Target, a tetratricopeptide repeat protein from Phycisphaerae (possibly a single domain of it): MSNASDRLTKLQAMLERQPGDTFTLYAIGLEYKKAGDHERAIEHLDKVIQFDPGYCYAYYQKGQILETVGDIDAAKTVYQAGIASARAKGDAHALSELQGALQMIE

Starting nanobody (VHH), numbered sequentially along the chain rather than by an antibody scheme: QVQLQESGGGLVQAGGSLRLSCAASGSTSSIELMGWYRQAPGKQRELVAVIYKGVTSYADSVKGRFTISRDNAKNTVYLQMDSLRPEDTAVYYCNALSEGRYGIDYWGQGTQVTVSS

Folding the sequences together gives this model.
């Protein structure tokens, strides 16, 4: 609880200095995910994808959150988008992980 | 997998200095942000300092006294602690935040810092 609050504040300050930094947005999204704020987590992961459609793990994390909240159809859709992204980027590791995640819920 | 190992803790008199080191090993290419946290007996763990792409940020209680730095070639982060006070007594933990599926947070085992009055 306290660790998430402290780091989230510092990450938000870093984002103000560099608003389009995809790692900072990703890290903020995961702080919200750890805190159980799934709406804000997804909001930040969507911004990651907006700035860098090739940020393959943003799709993975969003799919994981959607599974957690029970929206399996949305999770499948996001994993499929991530697979397309990983193929376009040539990221074999991310492709394998996204395919595995999709397979687990098909 | 990333493993973090802290060193440099110990007993020091108030007003003294210590330098903590944290060496990262394993899949270190994915580490983006590193930092130091501390936990005093009976208290919650608190953030002390973070460093990301050369940008540093500090807890108010340590500003001007502590300096975080990072040697990317060695995958090592440092905390220079000057003008130490008894209230700085705590276990200090290294933290690394990575991009990737498995490990957003990696934590070291901690190193004890004790500041005597």

The site was mostly helical. At the start, the nanobody's framework lay against target N3, D6 and K10, CDR1 against M14 and F23, and CDR2 along the stretch from K10 to F23. CDR3 spanned target R7, F23, K34, Y55, Y57 and E97. All structures and binding changes here came from prediction and scoring, not from laboratory measurement.

## Step 1: Y52H

Binder Y52, in CDR2, packed against target M14, D21 and F23 and hydrogen-bonded to D21. With histidine there, the modelled interface improved, and the variant became the incumbent, the best design so far. H52 retained the D21 bond and the F23 contact. Binder V55 gained target M14 and Q18, while Y58 lost a backbone bond to target K10. The smaller polar ring may have let CDR2 settle more comfortably.

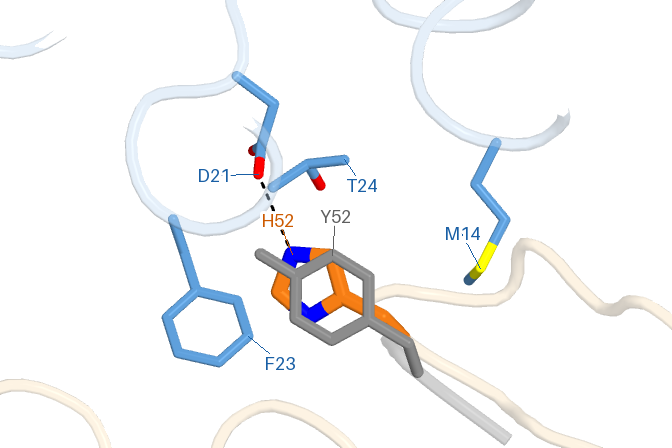
Y52H beside target M14, D21, F23 and T24, with the old side chain gray, the new one orange and target residues blue. In every panel, a dashed line is a polar contact in that particular model; some don't hold up in repeat predictions, and the text doesn't count them.

## Step 2: V50Q/Y58L/L97P

In CDR2, V50 rested on target M14 and Y58 grazed K10; in CDR3, L97 lay against target F23. Computed binding went down sharply. The variant could not be placed reliably on the target. A polar glutamine facing methionine or a proline constraining CDR3 could each have been responsible.

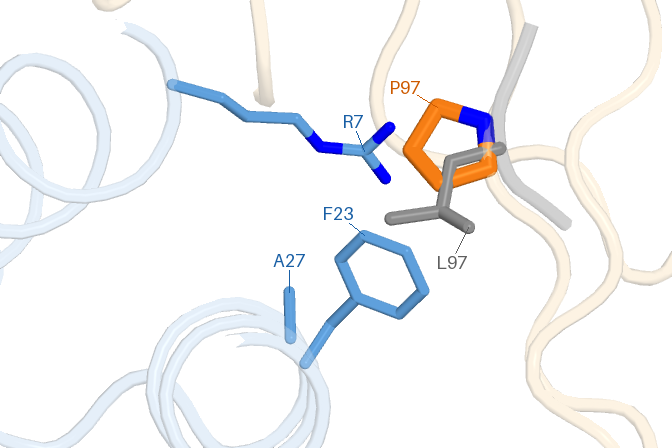
L97P with target R7, F23 and A27.

## Step 3: H52F/K53F

Both CDR2 residues engaged target D21, H52 by a hydrogen bond and K53 by a salt bridge, and H52 also touched F23. The pair of mutations was predicted to impair binding severely. No dependable pose emerged. Two phenylalanines probably left the aspartate facing bulky rings with nothing to offer its charge.

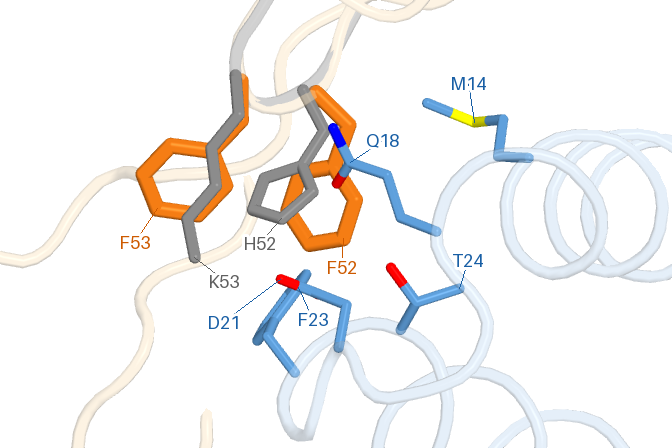
H52F/K53F laid onto the earlier design's pose, near target M14, Q18, D21, F23 and T24.

## Step 4: S57Y

S57, in CDR2, sat against target K10. The tyrosine variant was inferior by the score. The new ring reached target A13 as well as K10, but binder L47 lost its packing on target D6 and R7, and N95 its hydrogen bond to R7. The added bulk may have levered the framework away from this helix.

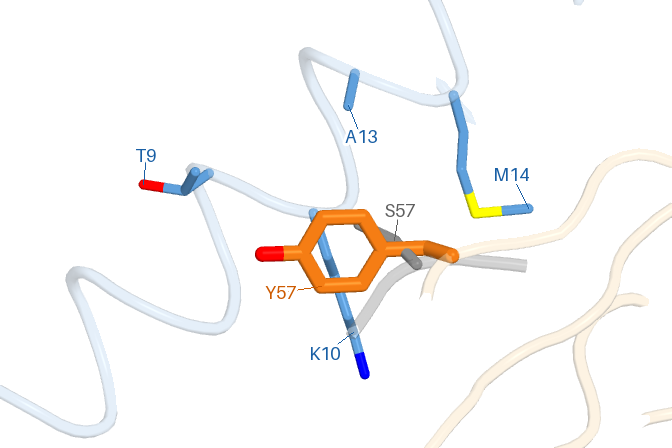
S57Y with target T9, K10, A13 and M14.

## Step 5: S98L/G100F

These CDR3 residues only brushed the target, S98 at F23 and G100 at Y57. Computed binding was essentially unchanged, so the incumbent stayed. L98 remained peripheral, while F100 packed against target Y57. That gain may have been offset in CDR2, where K53 lost its salt bridge to target D21 and V55 its contact with R17.

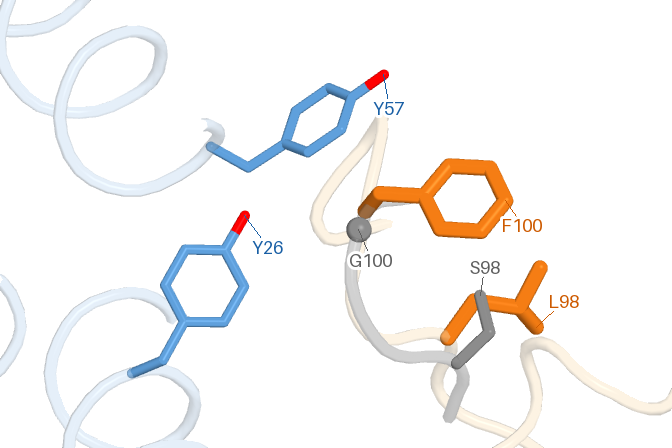
G100F and S98L with target Y26 and Y57.

## Step 6: V55L/S57Y

Within CDR2, V55 covered target M14, R17 and Q18, and S57 met K10. The modelled interface deteriorated. L55 no longer reached M14, and binder L47 again came away from target D6 and R7. The resemblance to step 4 suggested that the tyrosine was a liability that leucine did not offset.

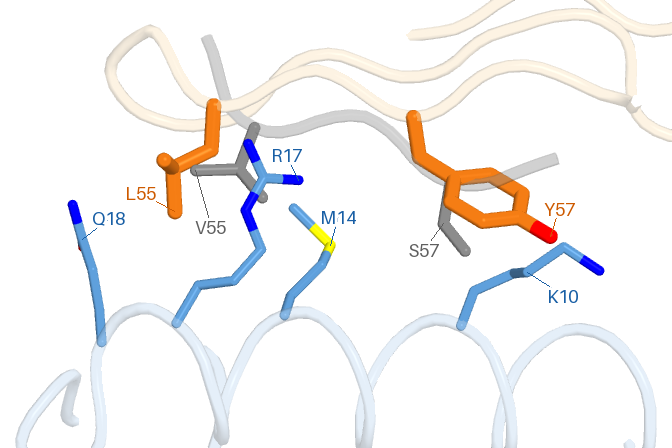
V55L/S57Y with target K10, M14, R17 and Q18.

## Step 7: S57T/D105W

Binder S57 contacted target K10, and D105, in CDR3, formed a salt bridge with target R7. The variant was predicted to destabilize the complex greatly. Its binding position was too uncertain to interpret. Exchanging the arginine's acidic partner for a large neutral ring was the likelier cause, though the threonine was not tested separately.

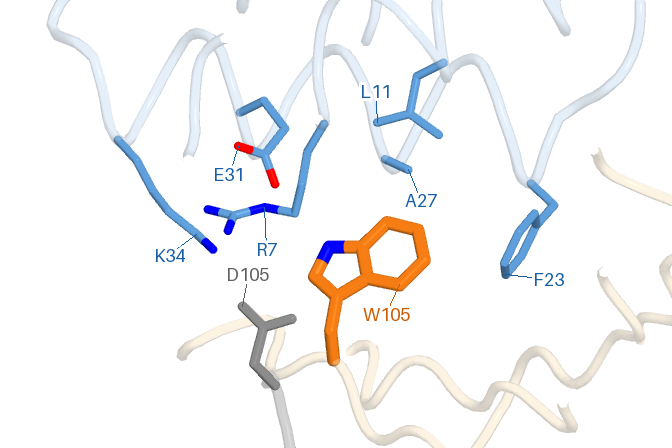
D105W with target R7, L11, F23, A27, E31 and K34.

## Step 8: I51F

I51, in CDR2, made only glancing contact with target M14. With phenylalanine, computed binding fell. The ring was just as marginal to the interface, and binder L47 lost its contact with target R7. These small differences did not clearly explain the result.

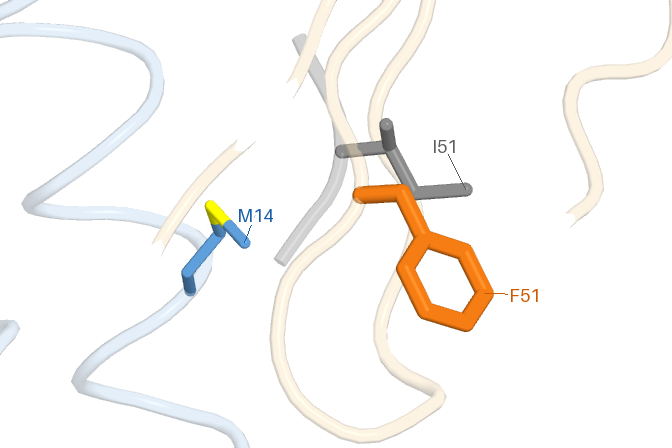
I51F with target M14.

## Step 9: A59G/E99V/R101F

A59, in CDR2, skimmed target K10. In CDR3, E99 lay on target F23 and Y55, while R101 had no consistent partner in the incumbent. The modelled interface improved greatly, and all three mutations were carried forward.

F101 packed among target Y57, Y60, H93, A94 and E97, with a backbone hydrogen bond to Q61. V99 touched target F23 and Y57, G59 stayed peripheral, and binder K53 lost its bridge to D21. Seating a flat hydrophobic ring in this aromatic-rich patch was the most plausible source of the gain, although no variant isolated it.

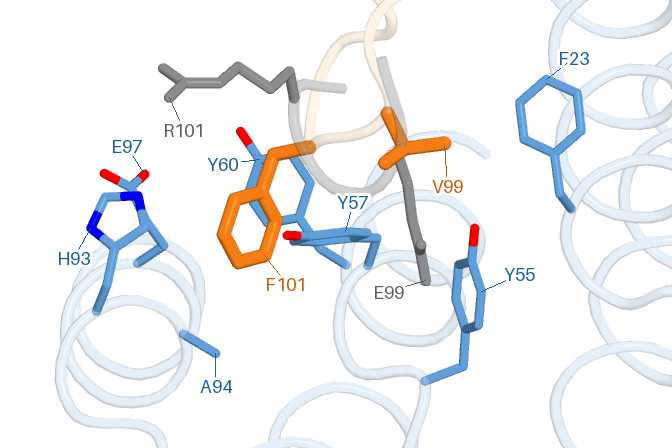
R101F and E99V with target F23, Y55, Y57, Y60, H93, A94 and E97.

## Step 10: H52N

Binder H52 still hydrogen-bonded to target D21 and leaned on F23. Asparagine was about level by the score, and histidine was retained. N52 kept the F23 contact without the D21 bond, suggesting that this bond contributed little by now.

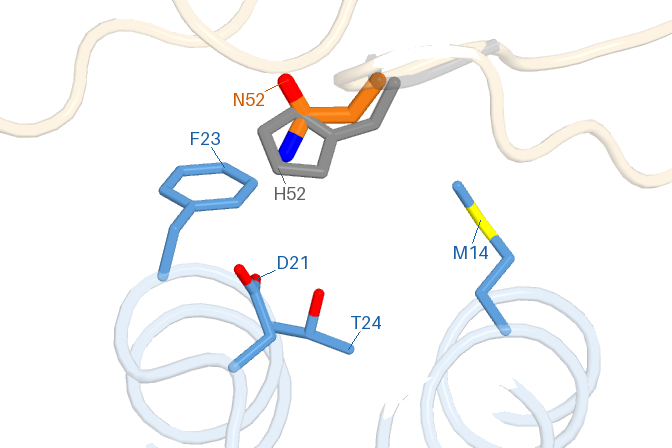
H52N with target M14, D21, F23 and T24.

## Step 11: L33I/Y102F/D105E

L33, in CDR1, nestled against target L11, M14 and F23. In CDR3, Y102 packed on and hydrogen-bonded to target Y60, and D105 bridged R7 and K34. Together the mutations were predicted to impair binding substantially.

Each conservative swap shed something: I33 kept only F23, F102 lost the hydrogen bond, and E105 paired only with R7. Binder L47 and V55 also lost packing, although V50 and L97 gained some. Small mismatches in shape and reach probably added up.

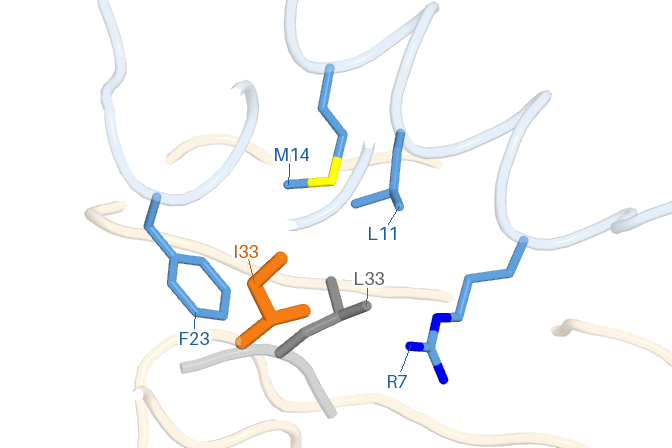
L33I with target R7, L11, M14 and F23.

## Step 12: L33D/F101L/D105W

Binder L33 lay on target L11, M14 and F23, F101 filled the patch around Y57 and Y60, and D105 paired with R7 and K34. Computed binding dropped steeply. No credible complex was modelled. Putting a charge against hydrophobic residues, removing the aromatic ring and abolishing the salt bridges were all plausible causes.

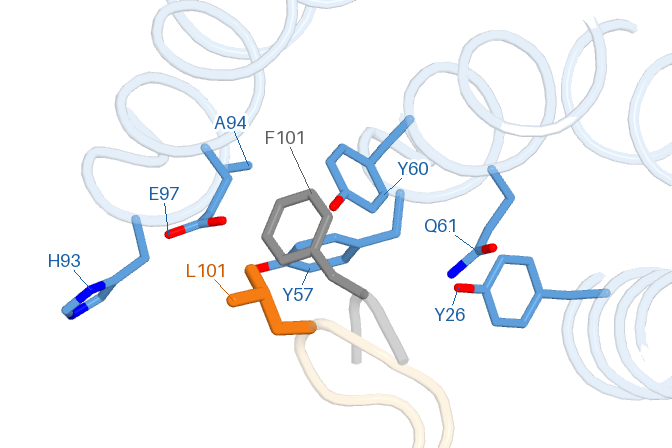
F101L with target Y26, Y57, Y60, Q61, H93, A94 and E97.

## Step 13: T56M/Y102F/D105H

The backbone of T56, in CDR2, hydrogen-bonded to target R17. Binder Y102 bonded to target Y60, and D105 to R7 and K34. This variant was far inferior by the score. Its pose was unresolved, but phenylalanine lacks the tyrosine hydroxyl and histidine cannot supply a negative charge, so lost polar pairing was a reasonable suspect.

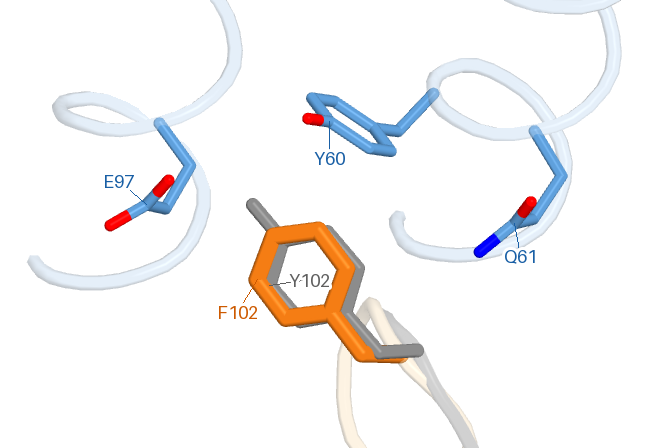
Y102F with target Y60, Q61 and E97.

## Step 14: S57A/V99R

Binder S57 now touched target K10 and M14, and V99 touched F23 and Y57. The combination was predicted to stabilize the complex and became the incumbent.

A57 kept the serine's contacts, while R99 kept only Y57. In CDR2, V50 gained target M14, K53 regained its bridge to D21, and Y58 its backbone bond to K10. Binder L33 lost F23, and Y102 its bond to Y60. A small nonpolar alanine may have seated CDR2 better, but the arginine could also have contributed.

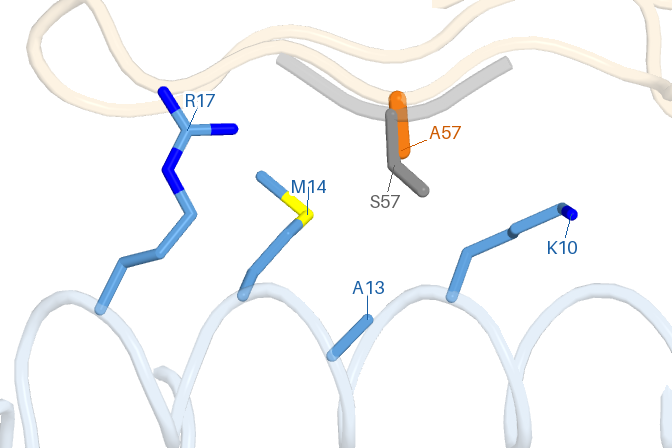
S57A with target K10, A13, M14 and R17.

## Step 15: E32D/N95G/Y102M

E32, in CDR1, rested on target F23. In CDR3, N95 hydrogen-bonded to target R7, and Y102 packed against Y60 and E97, bonding to the latter. The modelled interface deteriorated markedly.

D32 held on to F23, but G95 had no stable contact and M102 hardly reached Y60 and Q61. Binder L47, L97 and I104 lost packing, while L33 and R99 gained some. Removing polar links at both ends of the site probably loosened CDR3.

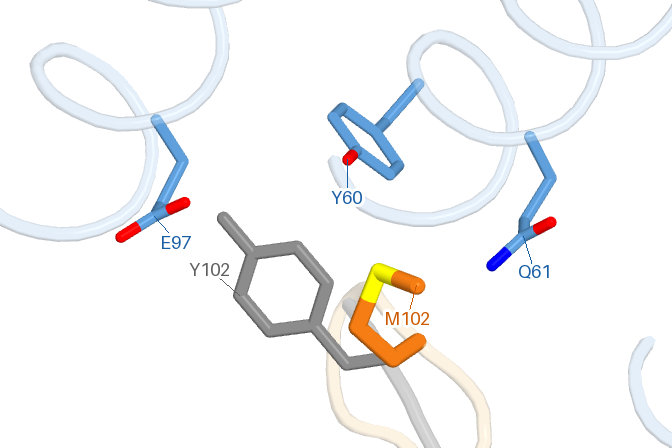
Y102M with target Y60, Q61 and E97.

## Step 16: L33Y/Y102R

In the incumbent, L33 touched only target M14, and Y102 lay against target Y60 and E97, hydrogen-bonding to E97. Computed binding went up, and both mutations were kept.

Y33 spread over target L11, M14, F23 and T24, with a hydrogen bond to T24. R102 packed on and bonded to Y60 and formed a salt bridge with E97. Both new side chains appeared to combine packing with a suitable polar partner, so either could have driven the gain. Binder R99 gained target F23 and I104 gained A27. On the other side, H52 lost D21 and F23, L47 lost R7, and D105 came close to the like-charged target E31.

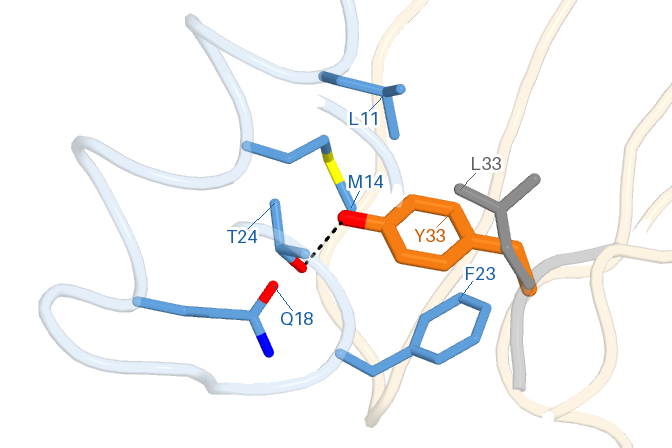
L33Y with target L11, M14, Q18, F23 and T24.

## Final design and what the target favored

The best design came from step 16: QVQLQESGGGLVQAGGSLRLSCAASGSTSSIEYMGWYRQAPGKQRELVAVIHKGVTAYGDSVKGRFTISRDNAKNTVYLQMDSLRPEDTAVYYCNALSRGFRGIDYWGQGTQVTVSS

Relative to the start it carried L33Y/Y52H/S57A/A59G/E99R/R101F/Y102R. It was far superior by the score, and its interface was predicted with confidence.

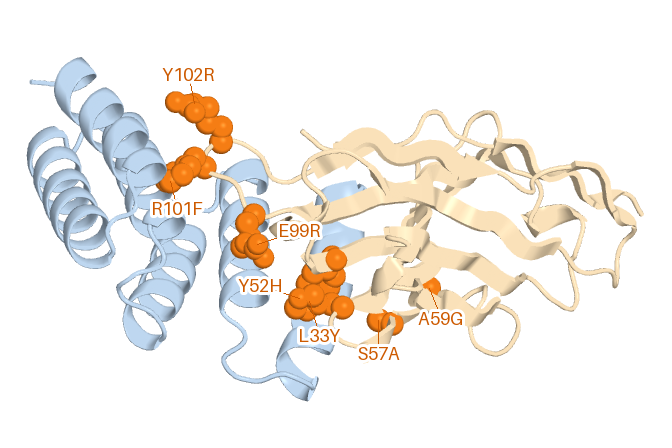
The whole final complex, with the target pale blue, the binder pale orange and side chains that differ from the start as orange spheres.

The predictions favored aromatic side chains on two target patches: binder Y33 over L11, M14, F23 and T24, and binder F101 among Y57, Y60, H93 and A94. Nonpolar binder residues supplied further packing, V50 and V55 on target M14 and L97 on F23. Around these, the models favored complementary charges, with binder K53 facing target D21, R102 facing E97, and D105 facing R7 and K34. Histidine and asparagine served about equally at binder 52, and position 57 did best with a small residue.

The predictions disfavored bulky rings at binder 51 and 57 and the paired phenylalanines beside target D21. Every variant that replaced D105, or put a side chain without a polar group at 102, had much lower computed binding. Those changes always came with other mutations, so they are warnings rather than isolated effects.